# Fitting a helical minibinder to a replication-relaxation family protein

The site on this target, a replication-relaxation family protein from Micromonospora, mixes aromatic and aliphatic side chains with arginines and exposed loop backbone. A binder must cover the greasy parts without leaving polar groups stripped of water and unpaired.

Target sequence: MSGLINSSTSRPDLPHLLGGNQVFIDLAAHARTHPHTELVRWQPASAYHEPGTLYREGADPHIIIAAATGFPRSDGAGVWTERGRSVPFFLEYDTSLENLQVLIDKVIKYERLYTMSTWAWPVLLHLPSARREANLHHRLAGISLETVIATTTAKLRTALAASPAHQIWQVPGQTGRHRLIDLPYTDTHHDDQYPTHDQPTPDERAT

Starting binder, 75 residues: MTLDEVAASKAFKKQLTDAHDALEDPKEIGEALEAIALRAAKENGLSDADTDELVHFASIMQPFLDFRRWQRERR

This is the structural model for those sequences.
Amino acid sequence: MSGLINSSTSRPDLPHLLGGNQVFIDLAAHARTHPHTELVRWQPASAYHEPGTLYREGADPHIIIAAATGFPRSDGAGVWTERGRSVPFFLEYDTSLENLQVLIDKVIKYERLYTMSTWAWPVLLHLPSARREANLHHRLAGISLETVIATTTAKLRTALAASPAHQIWQVPGQTGRHRLIDLPYTDTHHDDQYPTHDQPTPDERAT
Amino acid sequence: MTLDEVAASKAFKKQLTDAHDALEDPKEIGEALEAIALRAAKENGLSDADTDELVHFASIMQPFLDFRRWQRERR
């Protein structure tokens, strides 16, 4: 198997990158055929600061800054709108190449991001299978989180012919699935000492 | 201050917010947020690893601030 896995010199992250981008492409495609919907912003993973680029001289490659420190590096971020409502989100695209604890560690990093930044956007975890989704939900049941975690699976989307906007997102501890637009997030009013208290409603636009 | 204390501070967040408000071009915004993080890291004596993480934190703040600006501009 090691010789076959010689693709370790290839781009082992390529299926991960393509899968993450495809989620955003599918949202954009949904918007082209559904009136009053829009993917307002698509920020790719490549927009993030690359680790170690500022201080690479003499860096020990065995230094592991694991789940105990760090902020998340999402596979992308976006804003989805439907009929005057909007939801911002982060995307985490999972290919099952990493053990489940790595996903748990990512979730914990998002909770730390909320603690430091005071913003909590839903984190979309796009998983390959129902079994991995169930295992993740079981593990998350023991963790107290303010951050909204929402999961779906590639197999569910295929079975339903569903876009990421459809009612496919499951929140741990809740029954049923939600549409993307219905996922809760912390309003920026949590930072209302800043000058941005806008209320982007249709009535406000009419005045 | 430590990495977490800098990242959570209102003064640091205000610096990032003010820079974002003053600029339009996403590349210029990204460079300004990075420069603010580097300065804050130096002023607080952060390690190289912690400086790298603070710069990354500032890069995550950009989508948050973009969303806030977008909401304001929908008026």
């Amino acid at each position: 198997m090691s010789g076959l896995i010689n693709s370790s010199t290839s781009r082992p992250d390529l299926p991960h990158l393509l899968g993450g981008n495809q989620v955003f492409i599918d949202l954009a495609a949904h918007a082209r055929t559904h009136p009053h919907t829009e993917l307002v912003r698509w920020q790719p993973a490549s927009a993030y600061h690359e680790p170690g680029t500022l201080y690479r001289e003499g860096a020990d490659p065995h230094i592991i800054i694991a789940a105990a420190t760090g902020f998340p590096r999402s596979d992308g971020a976006g804003v989805w709108t439907e009929r005057g409502r909007s939801v911002p989100f982060f995307l985490e695209y999972d290919t099952s190449l990493e053990n489940l604890q790595v996903l748990i560690d990512k979730v914990i990093k998002y909770e730390r991001l909320y603690t430091m930044s005071t913003w909590a956007w839903p984190v979309l975890l796009h998983l390959p299978s129902a079994r991995r989704e169930a295992n993740l939900h079981h593990r998350l049941a023991g963790i107290s989180l303010e951050t909204v975690i929402a999961t779906t699976t590639a197999k569910l989307r295929t079975a339903l012919a569903a876009s990421p906007a459809h009612q496919i997102w499951q929140v741990p501890g809740q029954t049923g699935r939600h549409r993307l637009i219905d996922l809760p997030y912390t309003d920026t009013h949590h930072d209302d000492q800043y000058p941005t208290h806008d209320q982007p409603t249709p009535d406000e636009r009419a005045t | 201050m430590t990495l977490d204390e800098v990242a959570a501070s209102k003064a640091f967040k205000k610096q990032l917010t003010d820079a974002h408000d003053a600029l339009e071009d996403p590349k210029e915004i990204g460079e300004a947020l990075e420069a603010i993080a580097l300065r804050a890291a130096k002023e607080n004596g952060l390690s190289d690893a912690d400086t790298d993480e603070l710069v990354h934190f500032a890069s995550i703040m950009q989508p948050f601030l973009d969303f806030r600006r977008w909401q304001r501009e929908r008026r």

All structures and binding effects here are model predictions, and experiments could show otherwise. Each step alters the incumbent, the best design so far. Changed residues belong to the binder, and the partners they touch belong to the target. Most changes fall in the binder's fourth helix, which supplies most of the interface.

## Step 1: leucine 38 to methionine, arginine 74 to alanine

Leu38, in the third helix, grazes Leu54, while Arg74 hydrogen-bonds to the backbone of Gly84. With both changes, predicted affinity is lower. Met38 remains marginal and Ala74 finds no lasting partner. The lost hydrogen bond is a plausible cause, though neither change is tested alone.

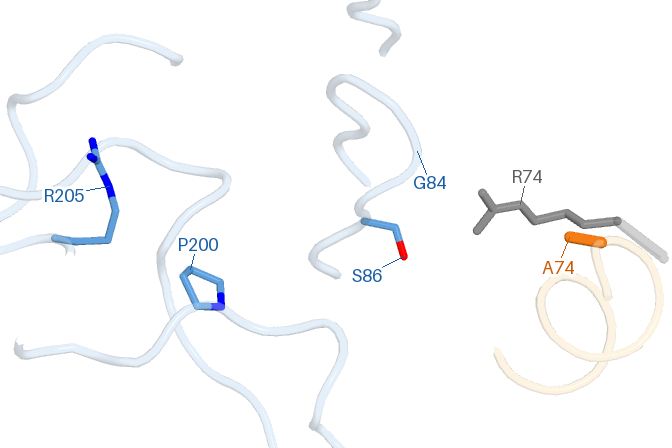
Arginine 74 to alanine near target Gly84 and Ser86, with the old side chain gray, the new one orange and target residues blue. Only one of the repeated predictions is pictured each time, with dashes for its possible hydrogen bonds; the text follows the consensus of the predictions, so the two can differ.

## Step 2: methionine 61 to isoleucine

Met61 makes only glancing contact with Ser117 and Trp119. The modelled interaction gets weaker. Ile61 rests against Trp119, but the binder's Lys13 trades its hydrogen bond to the Met116 backbone for others nearby. A rigid, branched side chain may fit this edge less easily than flexible methionine.

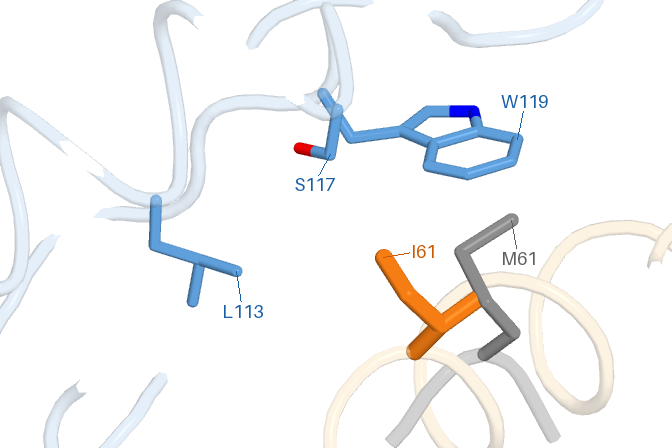
Methionine 61 to isoleucine, with target Leu113, Ser117 and Trp119.

## Step 3: aspartate 4 to proline, phenylalanine 67 to arginine

Asp4, in the first helix, forms a salt bridge with Arg112 and touches Met116. Phe67 lies among Val79, Pro88, Trp121 and Tyr185. Predicted affinity is much lower.

Pro4 keeps only Met116, and the binder moves. Arg67 hydrogen-bonds to Ser86 and Tyr185 and pairs with Asp187, but leaves Trp121. The new polar contacts apparently cannot repay the combined loss of a ring and the original salt bridge.

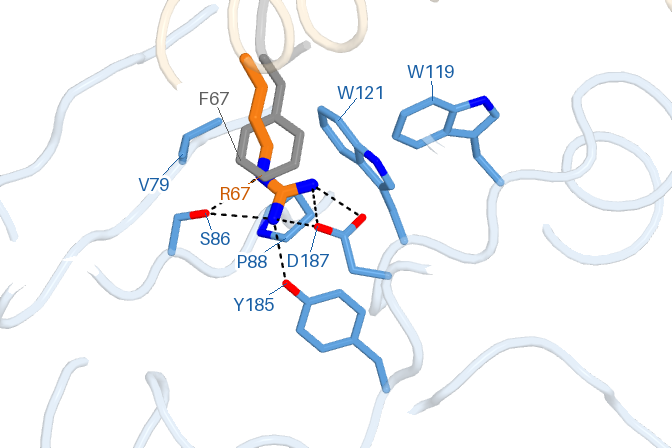
Phenylalanine 67 to arginine, with target Val79, Ser86, Pro88, Trp121, Tyr185 and Asp187.

## Step 4: aspartate 4 to proline, arginine 74 to methionine

Asp4 pairs with Arg112, and Arg74 bonds to Gly84 at the other end of the site. The modelled interaction gets much weaker. Pro4 touches only Met116, and Met74 has no stable partner. Removing both polar links probably explains the decline, but their shares cannot be separated.

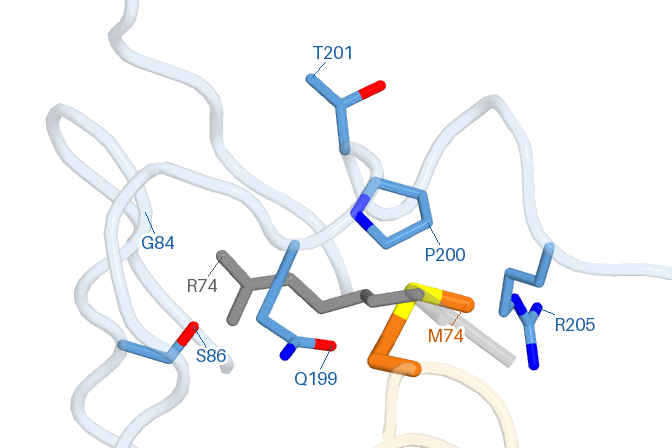
Arginine 74 to methionine, near target Gly84 and Ser86.

## Step 5: alanine 7 to isoleucine, glutamine 71 to tryptophan

Ala7, in the first helix, sits against Met116, and Gln71 brushes Tyr185. Predicted affinity is far lower, and the binder can no longer be placed reliably. Both replacements add bulk, so crowding is possible, but there are no trustworthy contacts to confirm it.

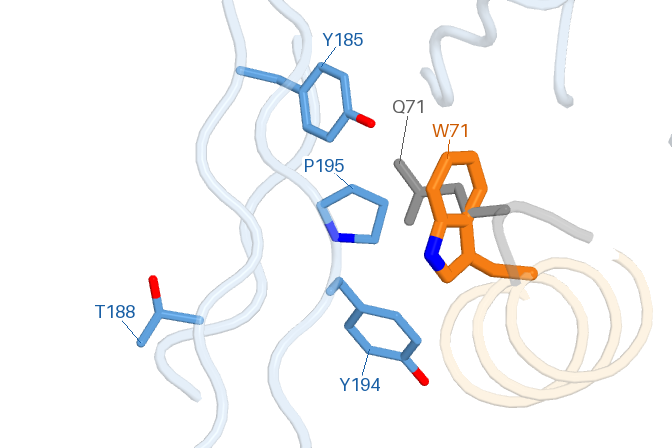
Glutamine 71 to tryptophan, near target Tyr185, Thr188 and Tyr194.

## Step 6: serine 59 to tyrosine

Ser59 lies just within reach of Tyr48 and His49. Predicted affinity is essentially unchanged, so the incumbent stays. Tyr59 leans on His49, but the binder shifts, its His56 leaves Tyr48 and its Arg74 releases Gly84. Gain and losses may cancel.

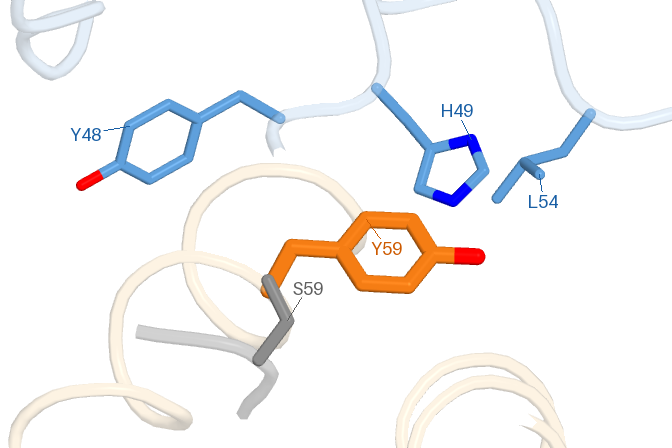
Serine 59 to tyrosine, with target Tyr48, His49 and Leu54.

## Step 7: phenylalanine 67 to leucine

The Phe67 ring contacts Val79, Pro88, Trp121 and Tyr185. With leucine there, the modelled interaction gets much weaker. Leu67 keeps Val79 and Pro88 but misses the aromatic partners, and the binder's Phe64 and Trp70 also lose contacts. Hydrophobicity alone seems insufficient: the ring's reach and flat face probably matter.

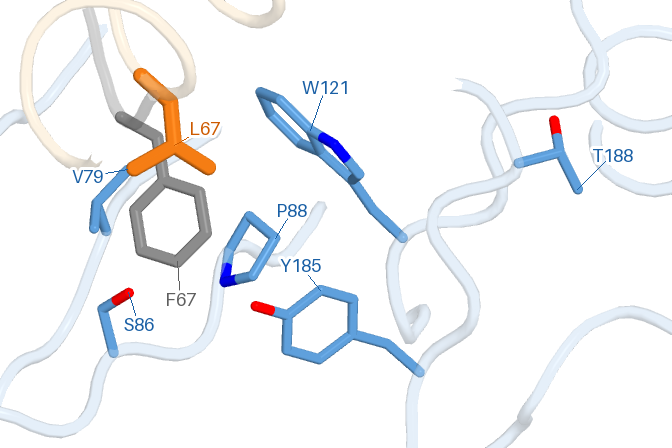
Phenylalanine 67 to leucine, with target Val79, Pro88, Trp121 and Tyr185.

## Step 8: phenylalanine 57 to leucine, arginine 68 to isoleucine

Phe57 spans Phe71, Leu113, Met116 and Ser117, whereas Arg68 only skims Tyr194. Predicted affinity is much lower. In a displaced complex, Ile68 meets Trp119 and His190, but Leu57 retains only Phe71. Lost contact with the target helix bearing Leu113 is a likely, though not isolated, cause.

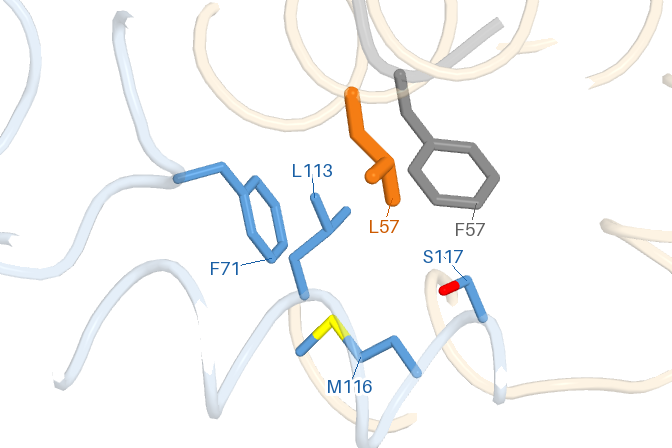
Phenylalanine 57 to leucine, with target Phe71, Leu113, Met116 and Ser117.

## Step 9: phenylalanine 67 to alanine

This change strips away the ring lying between Val79, Pro88, Trp121 and Tyr185. The modelled interaction becomes far weaker. Ala67 still touches Val79 and Pro88, and the binder's Phe64 now reaches Pro88 while leaving Leu113. As with leucine, Trp121 and Tyr185 lose their partner, which suggests an underfilled pocket.

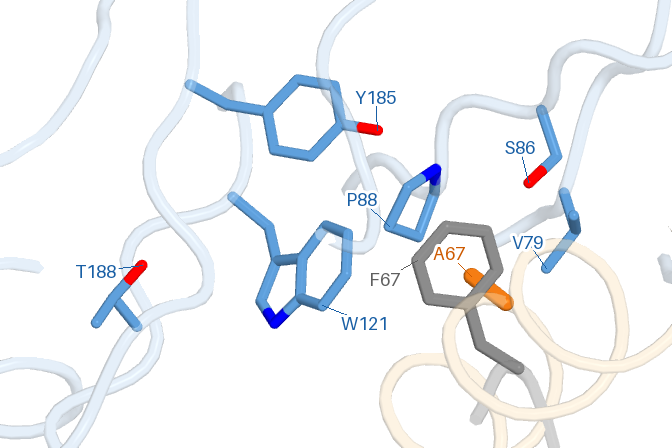
Phenylalanine 67 to alanine, with target Val79, Pro88, Trp121 and Tyr185.

## Step 10: aspartate 52 to glutamine, phenylalanine 67 to methionine

Asp52 hydrogen-bonds to His49 and the Gly52 backbone and touches Pro51. Phe67 occupies its pocket beside Trp121 and Tyr185. Predicted affinity is sharply lower.

The binder repositions, and Gln52 gives up those hydrogen bonds to rest on Tyr55. Met67 reaches Val79, Ser86 and Pro88 but neither aromatic residue. This echoes the other position 67 variants, although the change at 52 may contribute.

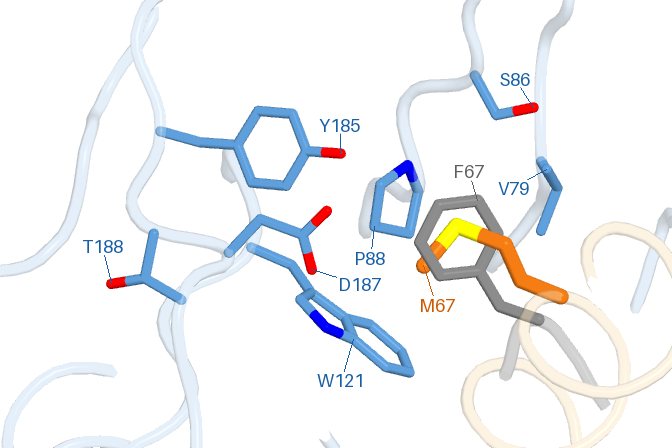
Phenylalanine 67 to methionine, with target Val79, Ser86, Pro88, Trp121 and Tyr185.

## Step 11: alanine 8 to valine, phenylalanine 57 to valine

Ala8 and Phe57 both touch Met116, and the ring also meets Phe71, Leu113 and Ser117. The modelled interaction gets much weaker. Val8 keeps Met116, but Val57 holds only Phe71, the binder shifts and its Ala7 leaves Met116. The resemblance to step 8 suggests that position 57 needs a ring's reach, though both tests include another change.

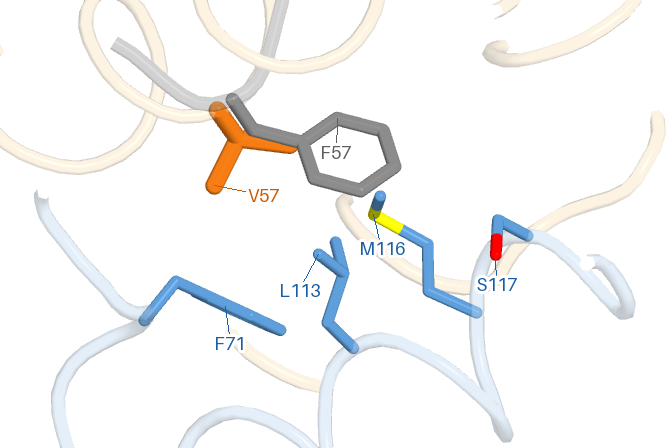
Phenylalanine 57 to valine, with target Phe71, Leu113, Met116 and Ser117.

## Step 12: alanine 7 to lysine

The methyl group of Ala7 lies against Met116. Predicted affinity is far lower with lysine, and no dependable binding arrangement emerges. Charge near the target's Arg112 could be unfavorable, but bulk is what lysine shares with the isoleucine of step 5. A shortage of room is therefore the simpler, still tentative, inference.

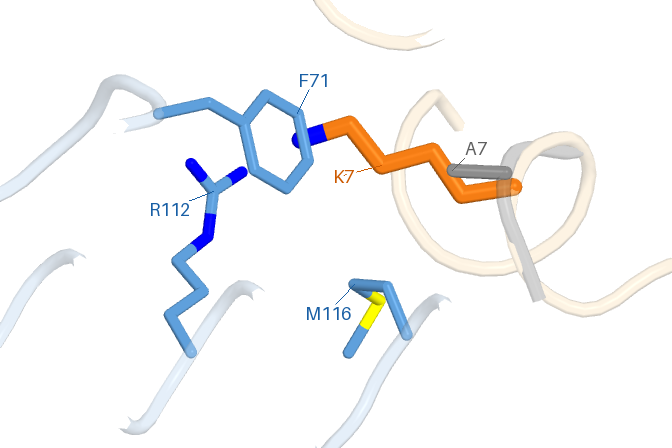
Alanine 7 to lysine, with the variant laid onto the incumbent's pose beside target Phe71, Arg112 and Met116.

## Step 13: phenylalanine 64 to isoleucine

Phe64 nestles among Phe90, Leu113, Ser117, Trp119 and Trp121. The modelled interaction gets much weaker. Ile64 keeps the aromatic neighbors but loses Leu113 and Ser117, while the binder moves and its Arg74 lets go of Gly84. The shorter side chain probably cannot span this pocket.

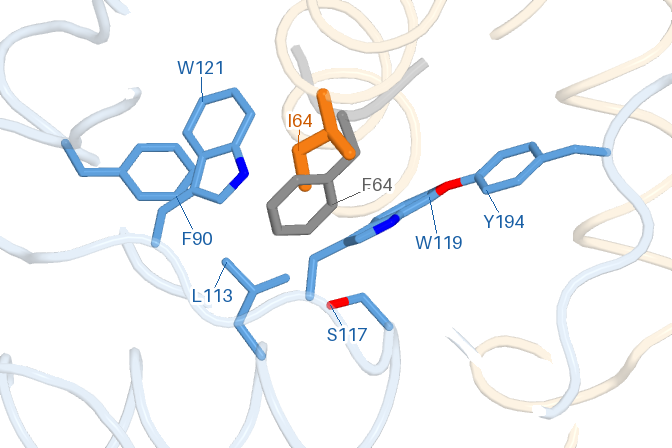
Phenylalanine 64 to isoleucine, with target Phe90, Leu113, Ser117, Trp119 and Trp121.

## Step 14: aspartate 66 to threonine, phenylalanine 67 to leucine

Asp66 forms a salt bridge with Arg41, and neighboring Phe67 contacts Val79, Pro88, Trp121 and Tyr185. Predicted affinity is much lower. The binder slides, Thr66 has no persistent partner and Leu67 keeps only Val79. Leucine alone is already very costly in step 7, so this says little about the salt bridge.

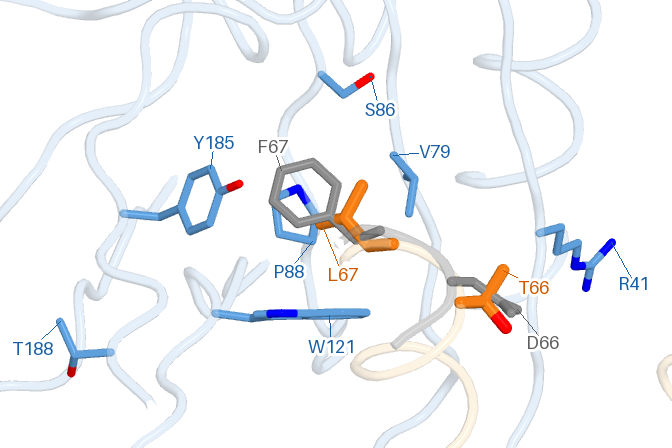
Phenylalanine 67 to leucine and aspartate 66 to threonine, with target Arg41, Val79, Pro88, Trp121 and Tyr185.

## Step 15: histidine 56 to asparagine

His56 touches Tyr48, His49, Phe71 and Arg73 and hydrogen-bonds to the Pro72 backbone. The modelled interaction gets stronger, and this design becomes the incumbent.

Asn56 bonds to the Phe71 backbone instead and stays against Arg73, while the binder's Ile60 gains Pro72. A compact amide may meet this loop with better geometry than an imidazole ring, even though it touches less of the target.

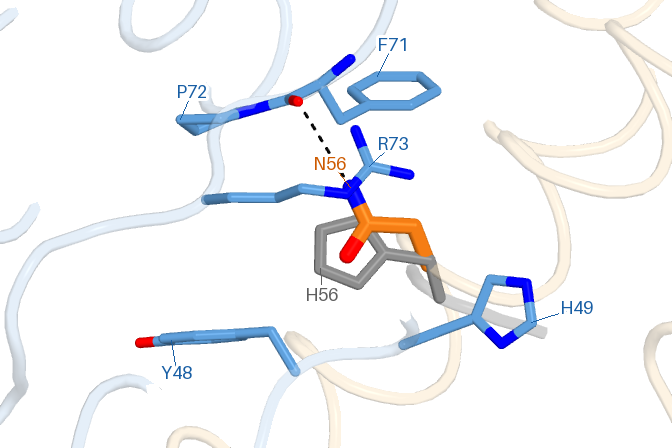
Histidine 56 to asparagine, with target Tyr48, His49, Phe71, Pro72 and Arg73.

## Step 16: aspartate 48 to isoleucine, alanine 49 to glutamine

In the incumbent, now carrying Asn56, Asp48 rests on Tyr55 and Ala49 grazes it. Predicted affinity stays about level, and neither change is kept. Ile48 and Gln49 reproduce the old contacts, suggesting a tolerant edge of the interface.

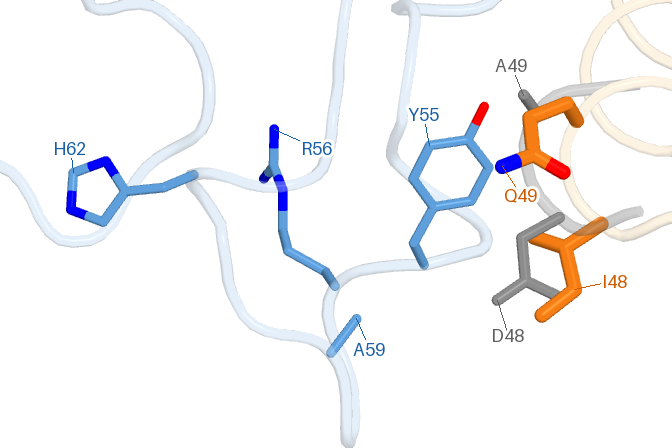
Aspartate 48 to isoleucine and alanine 49 to glutamine, near target Tyr55 and Arg56.

## Step 17: valine 55 to leucine, proline 63 to leucine

Val55 touches His49, and Pro63 lies against Gln43 and Trp121. Predicted affinity is higher, and both changes join Asn56 in the incumbent.

Leu55 contacts Leu54, and Leu63 reaches Phe90 while keeping Trp121. Leucine at 63 may cover the aromatic patch better, and it restores a backbone NH that proline lacks, which could steady the helix. The gain belongs to the pair, since neither change is tested alone.

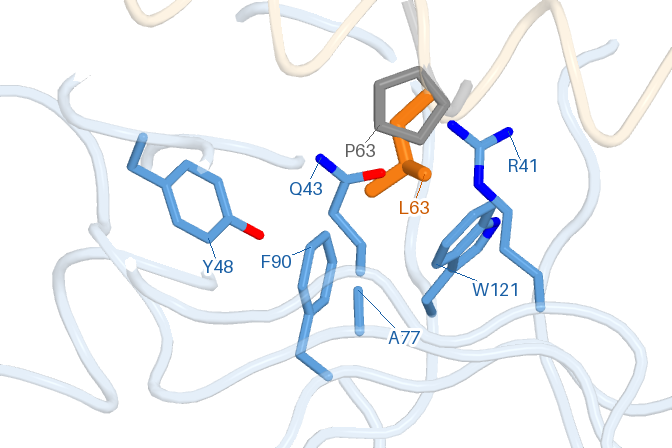
Proline 63 to leucine, with target Gln43, Tyr48, Phe90 and Trp121.

## Step 18: leucine 55 to valine, aspartate 66 to alanine

Leu55 rests on Leu54, and Asp66 by now only brushes Arg41. The modelled interaction is about as strong as before, so the incumbent stands. Val55 has no consistent partner, Ala66 meets Trp42, and the shifted binder pairs its Arg74 with Glu38. This hints that Leu63 matters more than Leu55, though the new contacts could mask a loss.

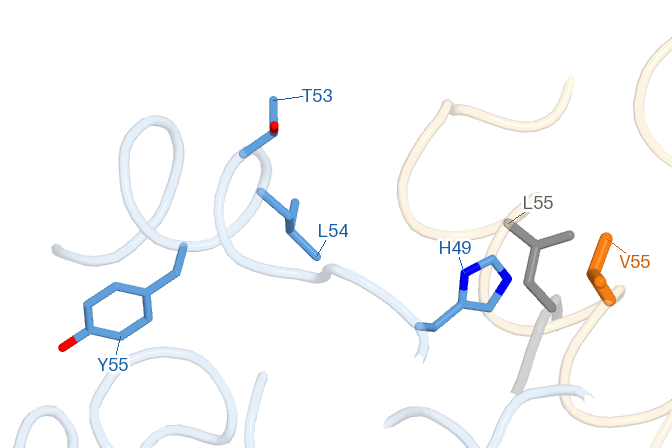
Leucine 55 to valine, with target His49, Thr53, Leu54 and Tyr55.

## The resulting design

The best design comes from step 17 and carries Leu55, Asn56 and Leu63. Its interface is modelled with confidence, and its predicted affinity is higher than that of the starting binder.

Final sequence: MTLDEVAASKAFKKQLTDAHDALEDPKEIGEALEAIALRAAKENGLSDADTDELLNFASIMQLFLDFRRWQRERR

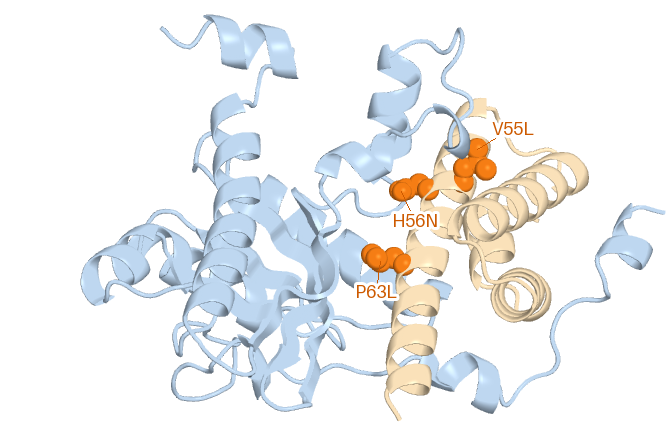
The final complex, with the target pale blue, the binder pale orange and side chains that differ from the start as orange spheres.

## What the target asks of a binder

The predictions favor an aromatic stripe along the binder's fourth helix. Phe57 bridges the target's Phe71 and Met116, Phe64 sits among Phe90, Leu113, Trp119 and Trp121, and Phe67 reaches from Val79 to Trp121 and Tyr185. The evidence is direct at 64 and 67 and rests on paired changes at 57. Trp70 extends the stripe toward Val40 and Thr81 but is untested.

Around this core, the predictions favor a compact hydrogen-bonding asparagine at 56, methionine over isoleucine at 61, and leucine at 63, introduced together with leucine at 55. Binder positions 48, 49 and 59 appear tolerant, as does 66 in the final design.

The models argue against smaller or charged replacements for the phenylalanines, and against enlarging the binder's Ala7 where it faces Met116. Less certainly, they discourage removing Asp4, which pairs with the target's Arg112, or Arg74, whose bond to Gly84 appears in the starting design but not the final one.